An arginine on a strand near the C terminus of translation initiation factor SUI1, from Piroplasmida, lay within reach of several light-chain residues of the antibody Fv studied here. The rest of the site spanned neighboring strand residues, helices and loops. All structures and effects on binding described below came from computational prediction, not from experiments.

Target: MPLEFDITGVTDPFSHSGGSEKGRNNCSSNFVHIRNQQRNGRKSVTTVQGLQDTLDLKKVVRALKKEFSCNGTVISHPEYGPIIQLQGDKRHDVVNFLERENLCSSDQIRLHGA

Starting Fv: VH: QVQLQESGPGLVKPSETLSLTCTVSGFTSSNFFVHWVRQAPGKGLEWLGVISRGGIAHYNTPFTSRLTISVDTSKNQFSLKLSSVTAADTAVYYCARLITPEGSHWGQGTLVTVSS VL: EIVLTQSPDFQSVTPKEKVTITCRASQSVGLNLHWYQQKPDQSPKLLIKHASLLLSGIPSRFSGSGSGTDFTLTINSLEAEDAATYYCQQSWSPSRTFGQGTKLEIK

This is the structural model for those sequences.
């Protein structure tokens, strides 16, 4: 599954937020990015990047798989850290889950478009 | 139910500091952000800034030199201070949770008039 | 800074008609565009989050669409209580912005 998904080659919104304003503004590094990436053919993968290091992401993925009845896993990325992958376009479902379960604040969410 | 209440003086003299407090109660999650938004009479909404409950703030760029947003987590009180005010700072000031799973939560708003 | 431009600024509408309000962002915000309603002398109320997610308790006549820079709020059959000012708001940037607002009145 990790080789079928390359977050570094498709989109990198950190370049947009990585140049955050200087001085008193410092919220930009704490975003949770939710993307949908096309796999081979008509299938897609939802990725969740940037959840806190203190979370047990294996338990989070287990709960997501159960609730959405889909395949899912956690991959390790050298630069972006652990990334949750889910089968299909689950972007809005993931937003609702993360907010409901208090796994991040709604203010931290960056939901990417097509 | 989440509730936000703004409080502070309704009248402030030019060049002085506008100071407001927002008390937040009834929340179901301890991980939230409080936004400050103002609305001049008959005008649109203007976003001022945001602060996490942990004290991490981000300010609207024109206000970075005059605006301070802070939090006292023991009381769940969020403060706004805007220095060197002019008549252009006359507005209804809101504290708000702009987006939550349940929607949005806003205080009732408090009118602050800057007048000699 | 991300500027949100709404159109139209003002619209007078007959009940039961379809209303379309647009919001254009100066740069892509992905799906991070939200719609608020504000009635006279009231605080704003979130209607739609993340472009198209309708909040619980909001009538199904409201819908949202769009991605990137172009977004639309639709009221399929206007009711009298929908007379209000509508704002779009983006959360892609750490610095949030609101659109200038669209005022709807009943003819």
């Amino acid at each position: 599954m990790p080789l079928e998904f390359d977050i570094t080659g498709v989109t990198d919104p950190f370049s947009h937020s990585g140049g955050s304003e200087k001085g008193r503004n410092n919220c930009s590094s704490n975003f949770v990015h939710i993307r949908n990436q096309q796999r081979n053919g008509r299938k897609s993968v939802t990725t969740v990047q940037g959840l806190q290091d203190t979370l047990d992401l294996k338990k989070v993925v287990r709960a997501l798989k159960k609730e959405f009845s889909c395949n899912g896993t956690v991959i390790s990325h050298p630069e972006y850290g652990p990334i949750i992958q889910l089968q299909g376009d689950k972007r809005h479902d993931v937003v609702n889950f993360l907010e409901r379960e208090n796994l991040c604040s709604s203010d931290q969410i960056r939901l990417h478009g097509a | 139910q989440v509730q936000l209440q703004e409080s502070g003086p309704g009248l402030v003299k030019p060049s002085e500091t506008l100071s407001l407090t927002c008390t937040v109660s009834g929340f179901t999650s301890s991980n939230f952000f409080v936004h400050w938004v103002r609305q001049a009479p008959g005008k649109g909404l203007e976003w001022l800034g945001v602060i996490s409950r942990g004290g991490i703030a981000h300010y609207n760029t024109p206000f970075t030199s005059r605006l301070t947003i802070s939090v006292d987590t023991s009381k769940n009180q969020f403060s706004l201070k805007l220095s060197s005010v002019t008549a252009a700072d006359t507005a209804v000031y809101y504290c708000a949770r702009l987006i939550t799973p349940e929607g949005s939560h806003w205080g009732q708003g408090t009118l602050v008039t800057v007048s000699s | 800074e991300i500027v949100l431009t709404q159109s139209p600024d003002f619209q007078s509408v007959t009940p039961k008609e379809k209303v379309t309000i647009t919001c254009r962002a100066s740069q892509s915000v992905g799906l991070n565009l939200h719609w608020y309603q504000q009635k006279p002398d009231q605080s704003p109320k979130l209607l739609i989050k993340h472009a198209s997610l309708l909040l619980s308790g909001i009538p199904s006549r409201f819908s949202g669409s769009g991605s990137g820079t172009d977004f639309t709020l639709t009221i399929n059959s206007l009711e009298a209580e929908d007379a209000a000012t509508y704002y779009c708001q983006q959360s892609w940037s750490p610095s949030r912005t609101f659109g200038q607002g669209t005022k709807l009145e009943i003819k």

Binder residues are marked HC (heavy chain) or LC (light chain), and numbering runs sequentially along each chain. Each design was compared with the parent sequence, the best one up to that point.

The first design, HC Y59T, replaced a CDR-H2 tyrosine that lay against target Arg24 and Asn25 and hydrogen-bonded to both. It scored level with the parent sequence. Threonine made no lasting contact, and nearby HC contacts with the same target loop disappeared, suggesting that this patch tolerated some loosening.

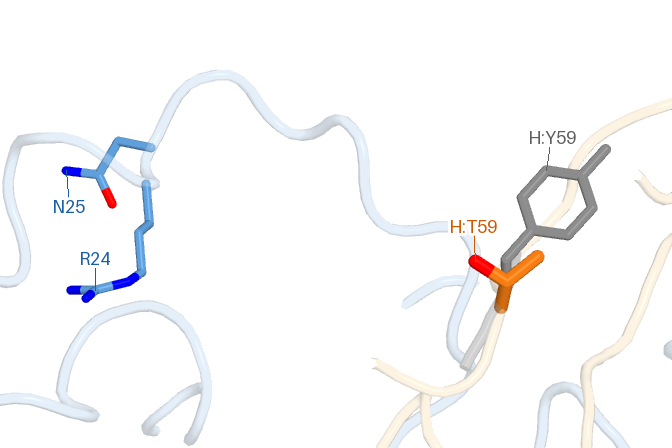
HC Y59T beside target Arg24 and Asn25, with the old side chain gray, the new one orange and target residues blue. Throughout, dashed lines are the polar contacts of just the one model drawn; the description keeps to bonds found in a majority of the models.

HC H58T changed the adjacent histidine, which rested on target Asn25. The modelled interaction got weaker. Thr58 had no steady partner, and HC Tyr59 lost its hydrogen bond to target Arg24. Since the previous design had shed similar contacts without penalty, these losses did not fully explain the result.

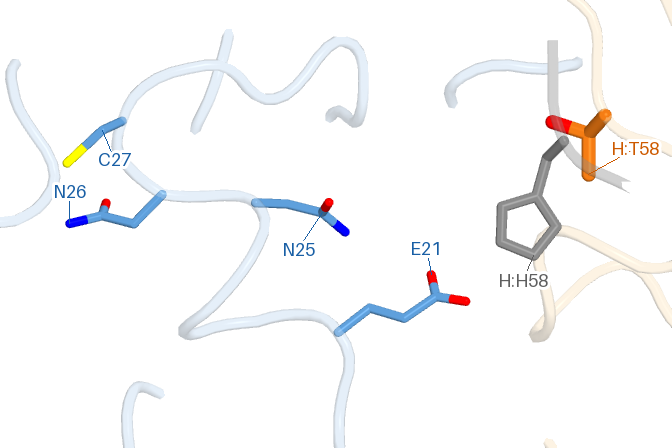
HC H58T with target Glu21, Asn25, Asn26 and Cys27.

In CDR-H1, HC S29D put a negative charge where serine grazed target Asn102. The calculation showed no preference. Aspartate remained just as peripheral, although contacts with target Arg24 and Phe31 lapsed elsewhere.

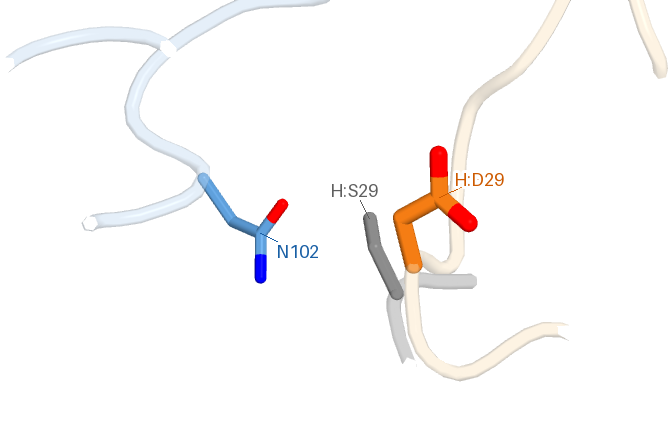
HC S29D near target Asn102.

HC F32S removed an aromatic ring that only brushed target Ser105. Predicted binding was essentially unchanged. Serine made no stable contact, so the ring had probably contributed little to recognition.

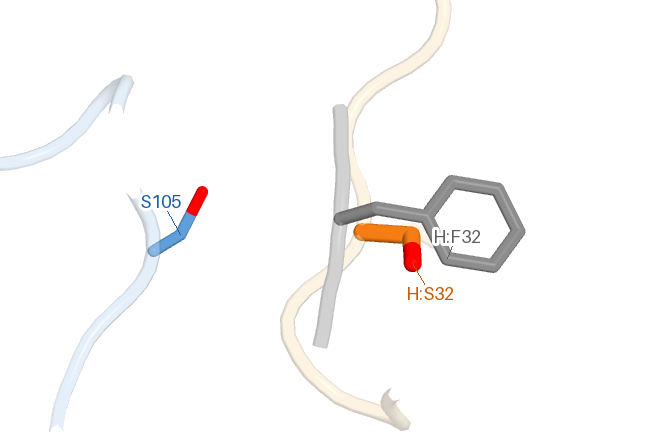
HC F32S near target Ser105.

LC N32Y enlarged a CDR-L1 asparagine that fitted against target Arg110 and Leu111 and hydrogen-bonded to the Leu111 backbone. The predicted loss was large. No reliable binding pose emerged, leaving no new contacts to interpret; plausibly, tyrosine could not reproduce the short amide's bond in the space available.

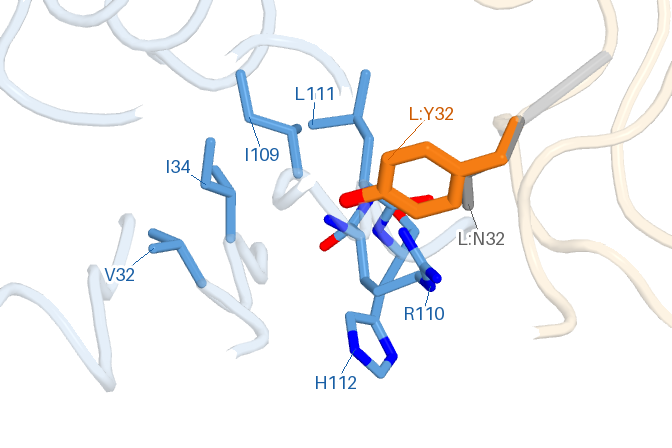
LC N32Y laid onto the parent's pose, with target residues including Ile109, Arg110, Leu111 and His112.

LC R96F exchanged a CDR-L3 arginine that formed a salt bridge with target Asp107 and bonded to its backbone, while lying close to the like-charged Arg110. The design was disfavored by the calculation. Phenylalanine scarcely reached either residue. Pairing with the aspartate apparently outweighed any repulsion between the arginines.

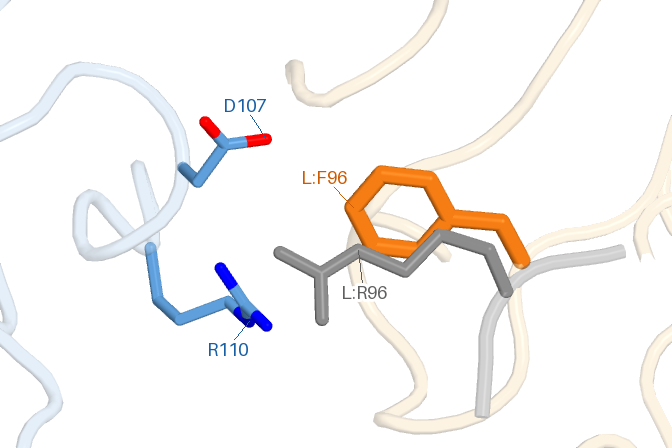
LC R96F with target Asp107 and Arg110.

HC T100A trimmed a CDR-H3 threonine in marginal contact with target Ser106. There was neither predicted gain nor loss. Alanine kept the same faint contact, implying little role for the hydroxyl. The starting Fv was still the parent sequence.

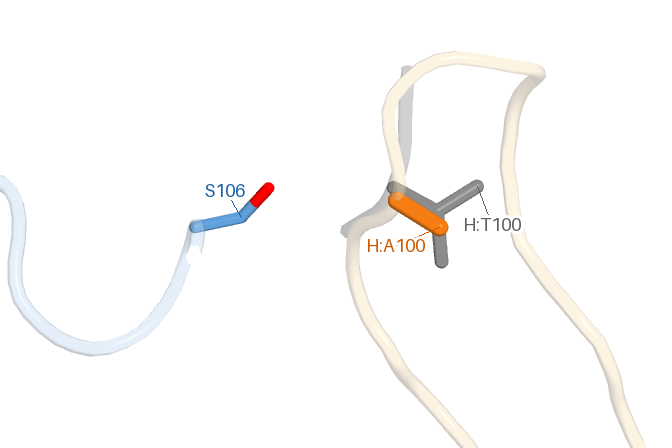
HC T100A near target Ser106.

LC L31F altered a CDR-L1 leucine that leaned on target Leu111 and shared a backbone-to-backbone hydrogen bond with it. The modelled interaction got stronger, and the design became the parent sequence. Phenylalanine preserved both contacts while also reaching target Arg91, His92, His112 and Gly113. Its broad ring probably helped by bridging the helix and the end of the strand. LC His50 also gained contacts with target Val95 and Glu99.

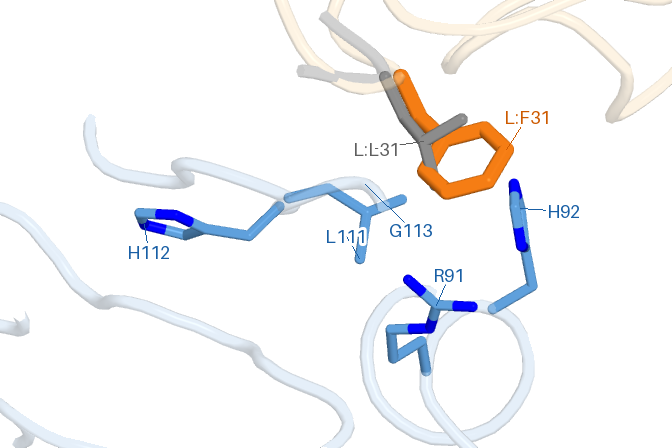
LC L31F among target Arg91, His92, Leu111, His112 and Gly113.

LC S93P introduced proline into CDR-L3, where serine had skimmed target Phe14. It scored about the same as the parent sequence and was not retained. Proline nestled against target Phe31, Gln108, Ile109 and Arg110, with a backbone hydrogen bond to the last. HC contacts grew at target Pro13 and Phe14 but were lost at Arg24, Asn26 and Gln108, so the changes may have cancelled.

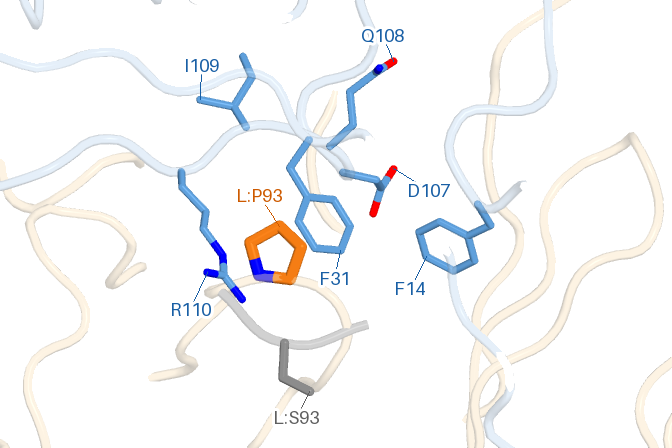
LC S93P with target Phe14, Phe31 and Asp107 through Arg110.

HC F33Y added a hydroxyl to a CDR-H1 ring lying across target Ser105, Asp107 and Gln108. The design was superior by the score and was carried forward. Tyrosine touched the same residues, while LC His50 picked up target Ile109. A hydroxyl might suit such polar surroundings, but no new hydrogen bond accounted for the gain.

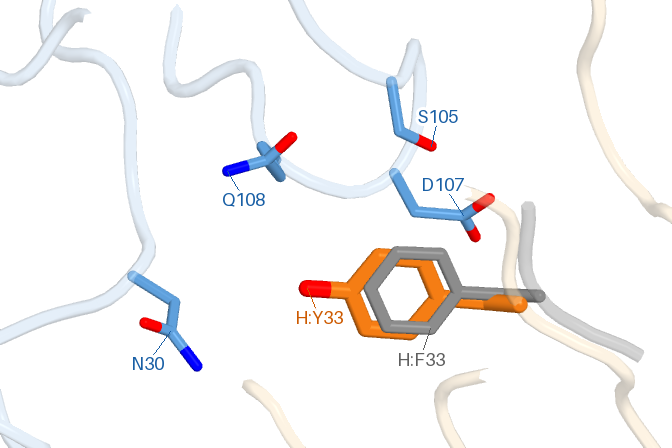
HC F33Y with target Asn30, Ser105, Asp107 and Gln108.

LC F31L restored the original leucine in place of the ring spanning target Arg91, His92 and Leu111 through Gly113. It scored below the parent sequence. Leucine held only Leu111, backbone bond included, and LC His50 lost its bond to target Glu99. This supported the inference that the ring's wider reach mattered.

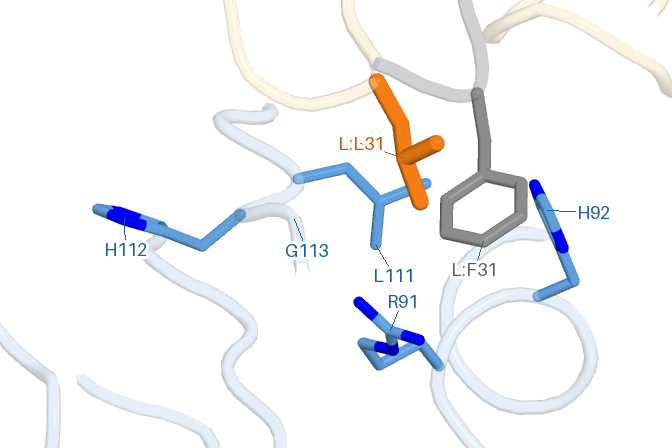
LC F31L among target Arg91, His92, Leu111, His112 and Gly113.

LC W92Q replaced a CDR-L3 tryptophan that covered target Arg110 and His112 and made a backbone hydrogen bond to the arginine. A predicted loss followed. Glutamine kept the bond but not the packing, and the link from LC His50 to target Glu99 again disappeared. Arginine and histidine both stack well on aromatic faces, which likely made the indole the better partner.

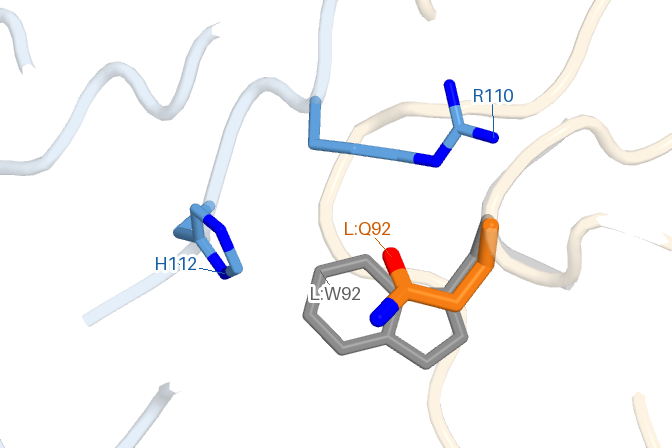
LC W92Q with target Arg110 and His112.

LC F31I placed a beta-branched residue where phenylalanine contacted target Leu111 and its surroundings. The modelled interaction became much weaker. Isoleucine touched only Leu111 and, unlike leucine, lacked the backbone hydrogen bond. Contacts with target His92, Val95 and Ser106 also vanished elsewhere. Branching so near the main chain may have disturbed its pairing with the strand.

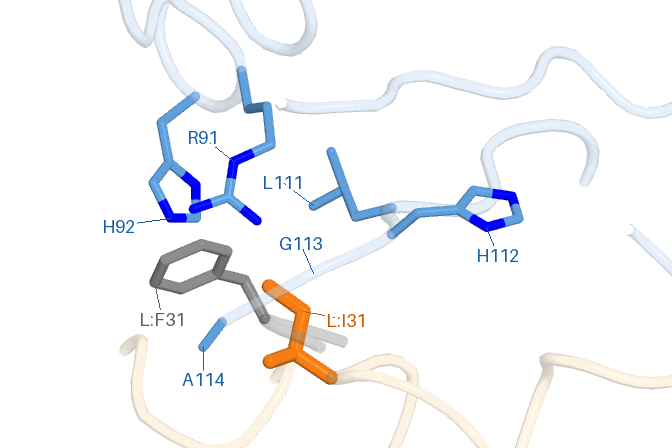
LC F31I with target Arg91, His92 and Leu111 through Ala114.

In CDR-L2, LC H50W enlarged a histidine that met target Val95, Ile109 and Leu111, hydrogen-bonded to Glu99 and made a backbone hydrogen bond to His92. The calculation favored it, making it the new parent sequence. Tryptophan retained all of these and also packed against Glu99, while LC Ser52 gained a bond to target His92. The indole seemingly offered more surface without sacrificing a hydrogen-bond donor.

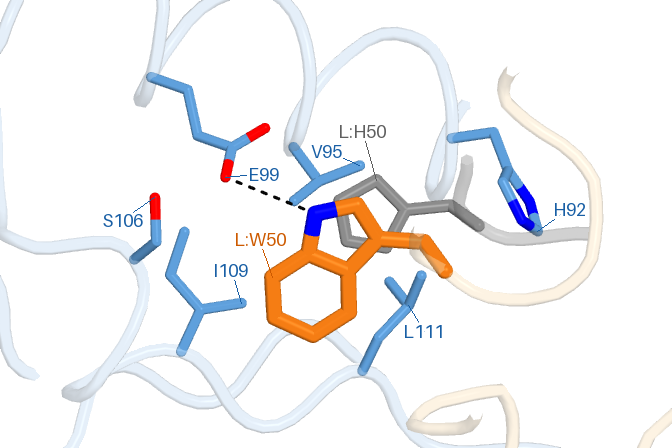
LC H50W with target His92, Val95, Glu99, Ser106, Ile109 and Leu111.

HC I99V shortened a CDR-H3 isoleucine resting on target Ser106. The score hardly moved, and the parent sequence stayed. Valine still reached Ser106, suggesting that the extra carbon was dispensable. Some hydrogen bonds to target Arg24 and His92 were lost at no evident cost.

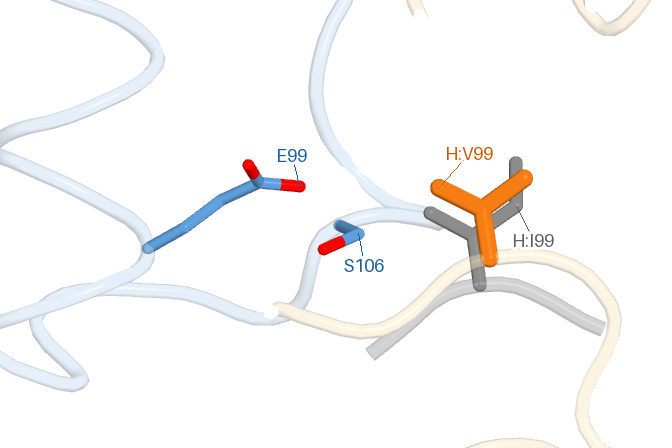
HC I99V with target Glu99 and Ser106.

HC I56E charged a CDR-H2 position that now only skirted target Asn26, Cys27 and Ser28. The substitution was neutral in the calculation and was not kept. Glutamate merely brushed target Asn30, as might be expected at a permissive edge.

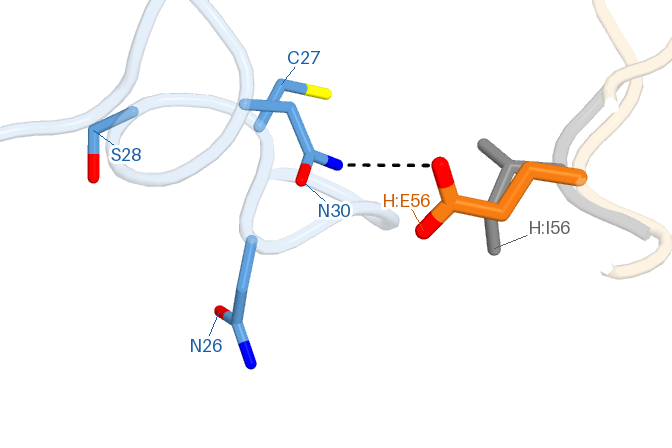
HC I56E near target Asn26, Cys27, Ser28 and Asn30.

LC N32I put a nonpolar side chain in place of the asparagine that adjoined target Arg110 and bonded to the Leu111 backbone. It scored far below the parent sequence. Isoleucine still touched both residues but lost the hydrogen bond, and LC Arg96 lost its bond to the target Asp107 backbone. Together with the tyrosine result, this pointed to a need for a compact polar group.

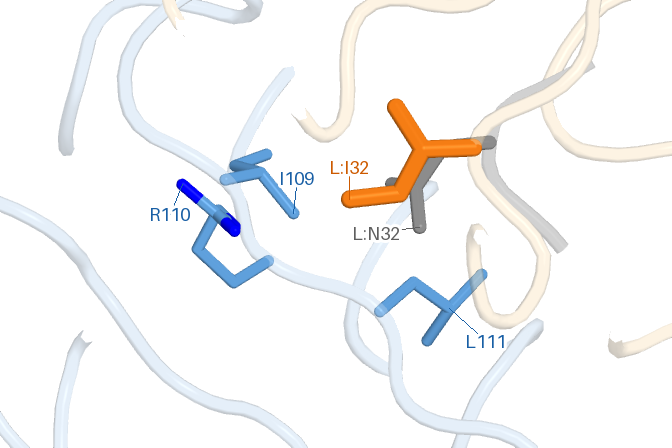
LC N32I with target Ile109, Arg110 and Leu111.

LC W50I exchanged the indole that engaged target His92, Val95, Glu99, Ile109 and Leu111 for a smaller aliphatic group. The design was inferior by the score. Isoleucine made only glancing contact with His92 and Leu111, and neighboring LC contacts with target Arg91 and His92 fell away. Hydrophobicity alone apparently could not replace a ring able to bond to Glu99.

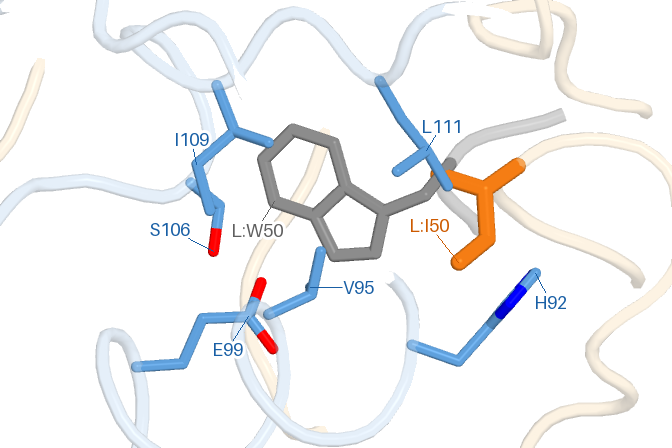
LC W50I with target His92, Val95, Glu99, Ser106, Ile109 and Leu111.

The best design overall was LC L31F + HC F33Y + LC H50W. It scored far above the starting Fv, and its interface was predicted with confidence.

Final Fv: VH: QVQLQESGPGLVKPSETLSLTCTVSGFTSSNFYVHWVRQAPGKGLEWLGVISRGGIAHYNTPFTSRLTISVDTSKNQFSLKLSSVTAADTAVYYCARLITPEGSHWGQGTLVTVSS VL: EIVLTQSPDFQSVTPKEKVTITCRASQSVGFNLHWYQQKPDQSPKLLIKWASLLLSGIPSRFSGSGSGTDFTLTINSLEAEDAATYYCQQSWSPSRTFGQGTKLEIK

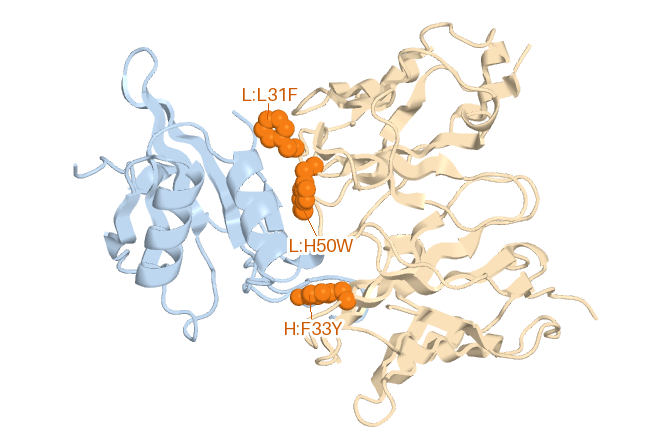
The final complex, with the target pale blue, the binder pale orange and the side chains that differ from the start as orange spheres.

The predictions favored a binder that gripped the target strand from Ile109 to Leu111 and the adjoining helices, using aromatic packing around well-placed polar bonds. The preferred rings were phenylalanine at LC 31, spreading beyond target Leu111; tryptophan at LC 50, covering Val95 while bonding to Glu99; tryptophan at LC 92, against Arg110 and His112; and tyrosine at HC 33, over Ser105, Asp107 and Gln108. The polar anchors were LC Asn32, bonded to the target Leu111 backbone, and LC Arg96, paired with target Asp107. Histidine was also preferred to threonine at HC 58, whereas HC 29, 32, 56, 59, 99 and 100 and LC 93 tolerated the substitutions tried. The calculations argued against giving up the rings at LC 31, 50 and 92 or the charge at LC 96, and most strongly against beta-branched isoleucine at LC 31 or a bulky or nonpolar residue at LC 32.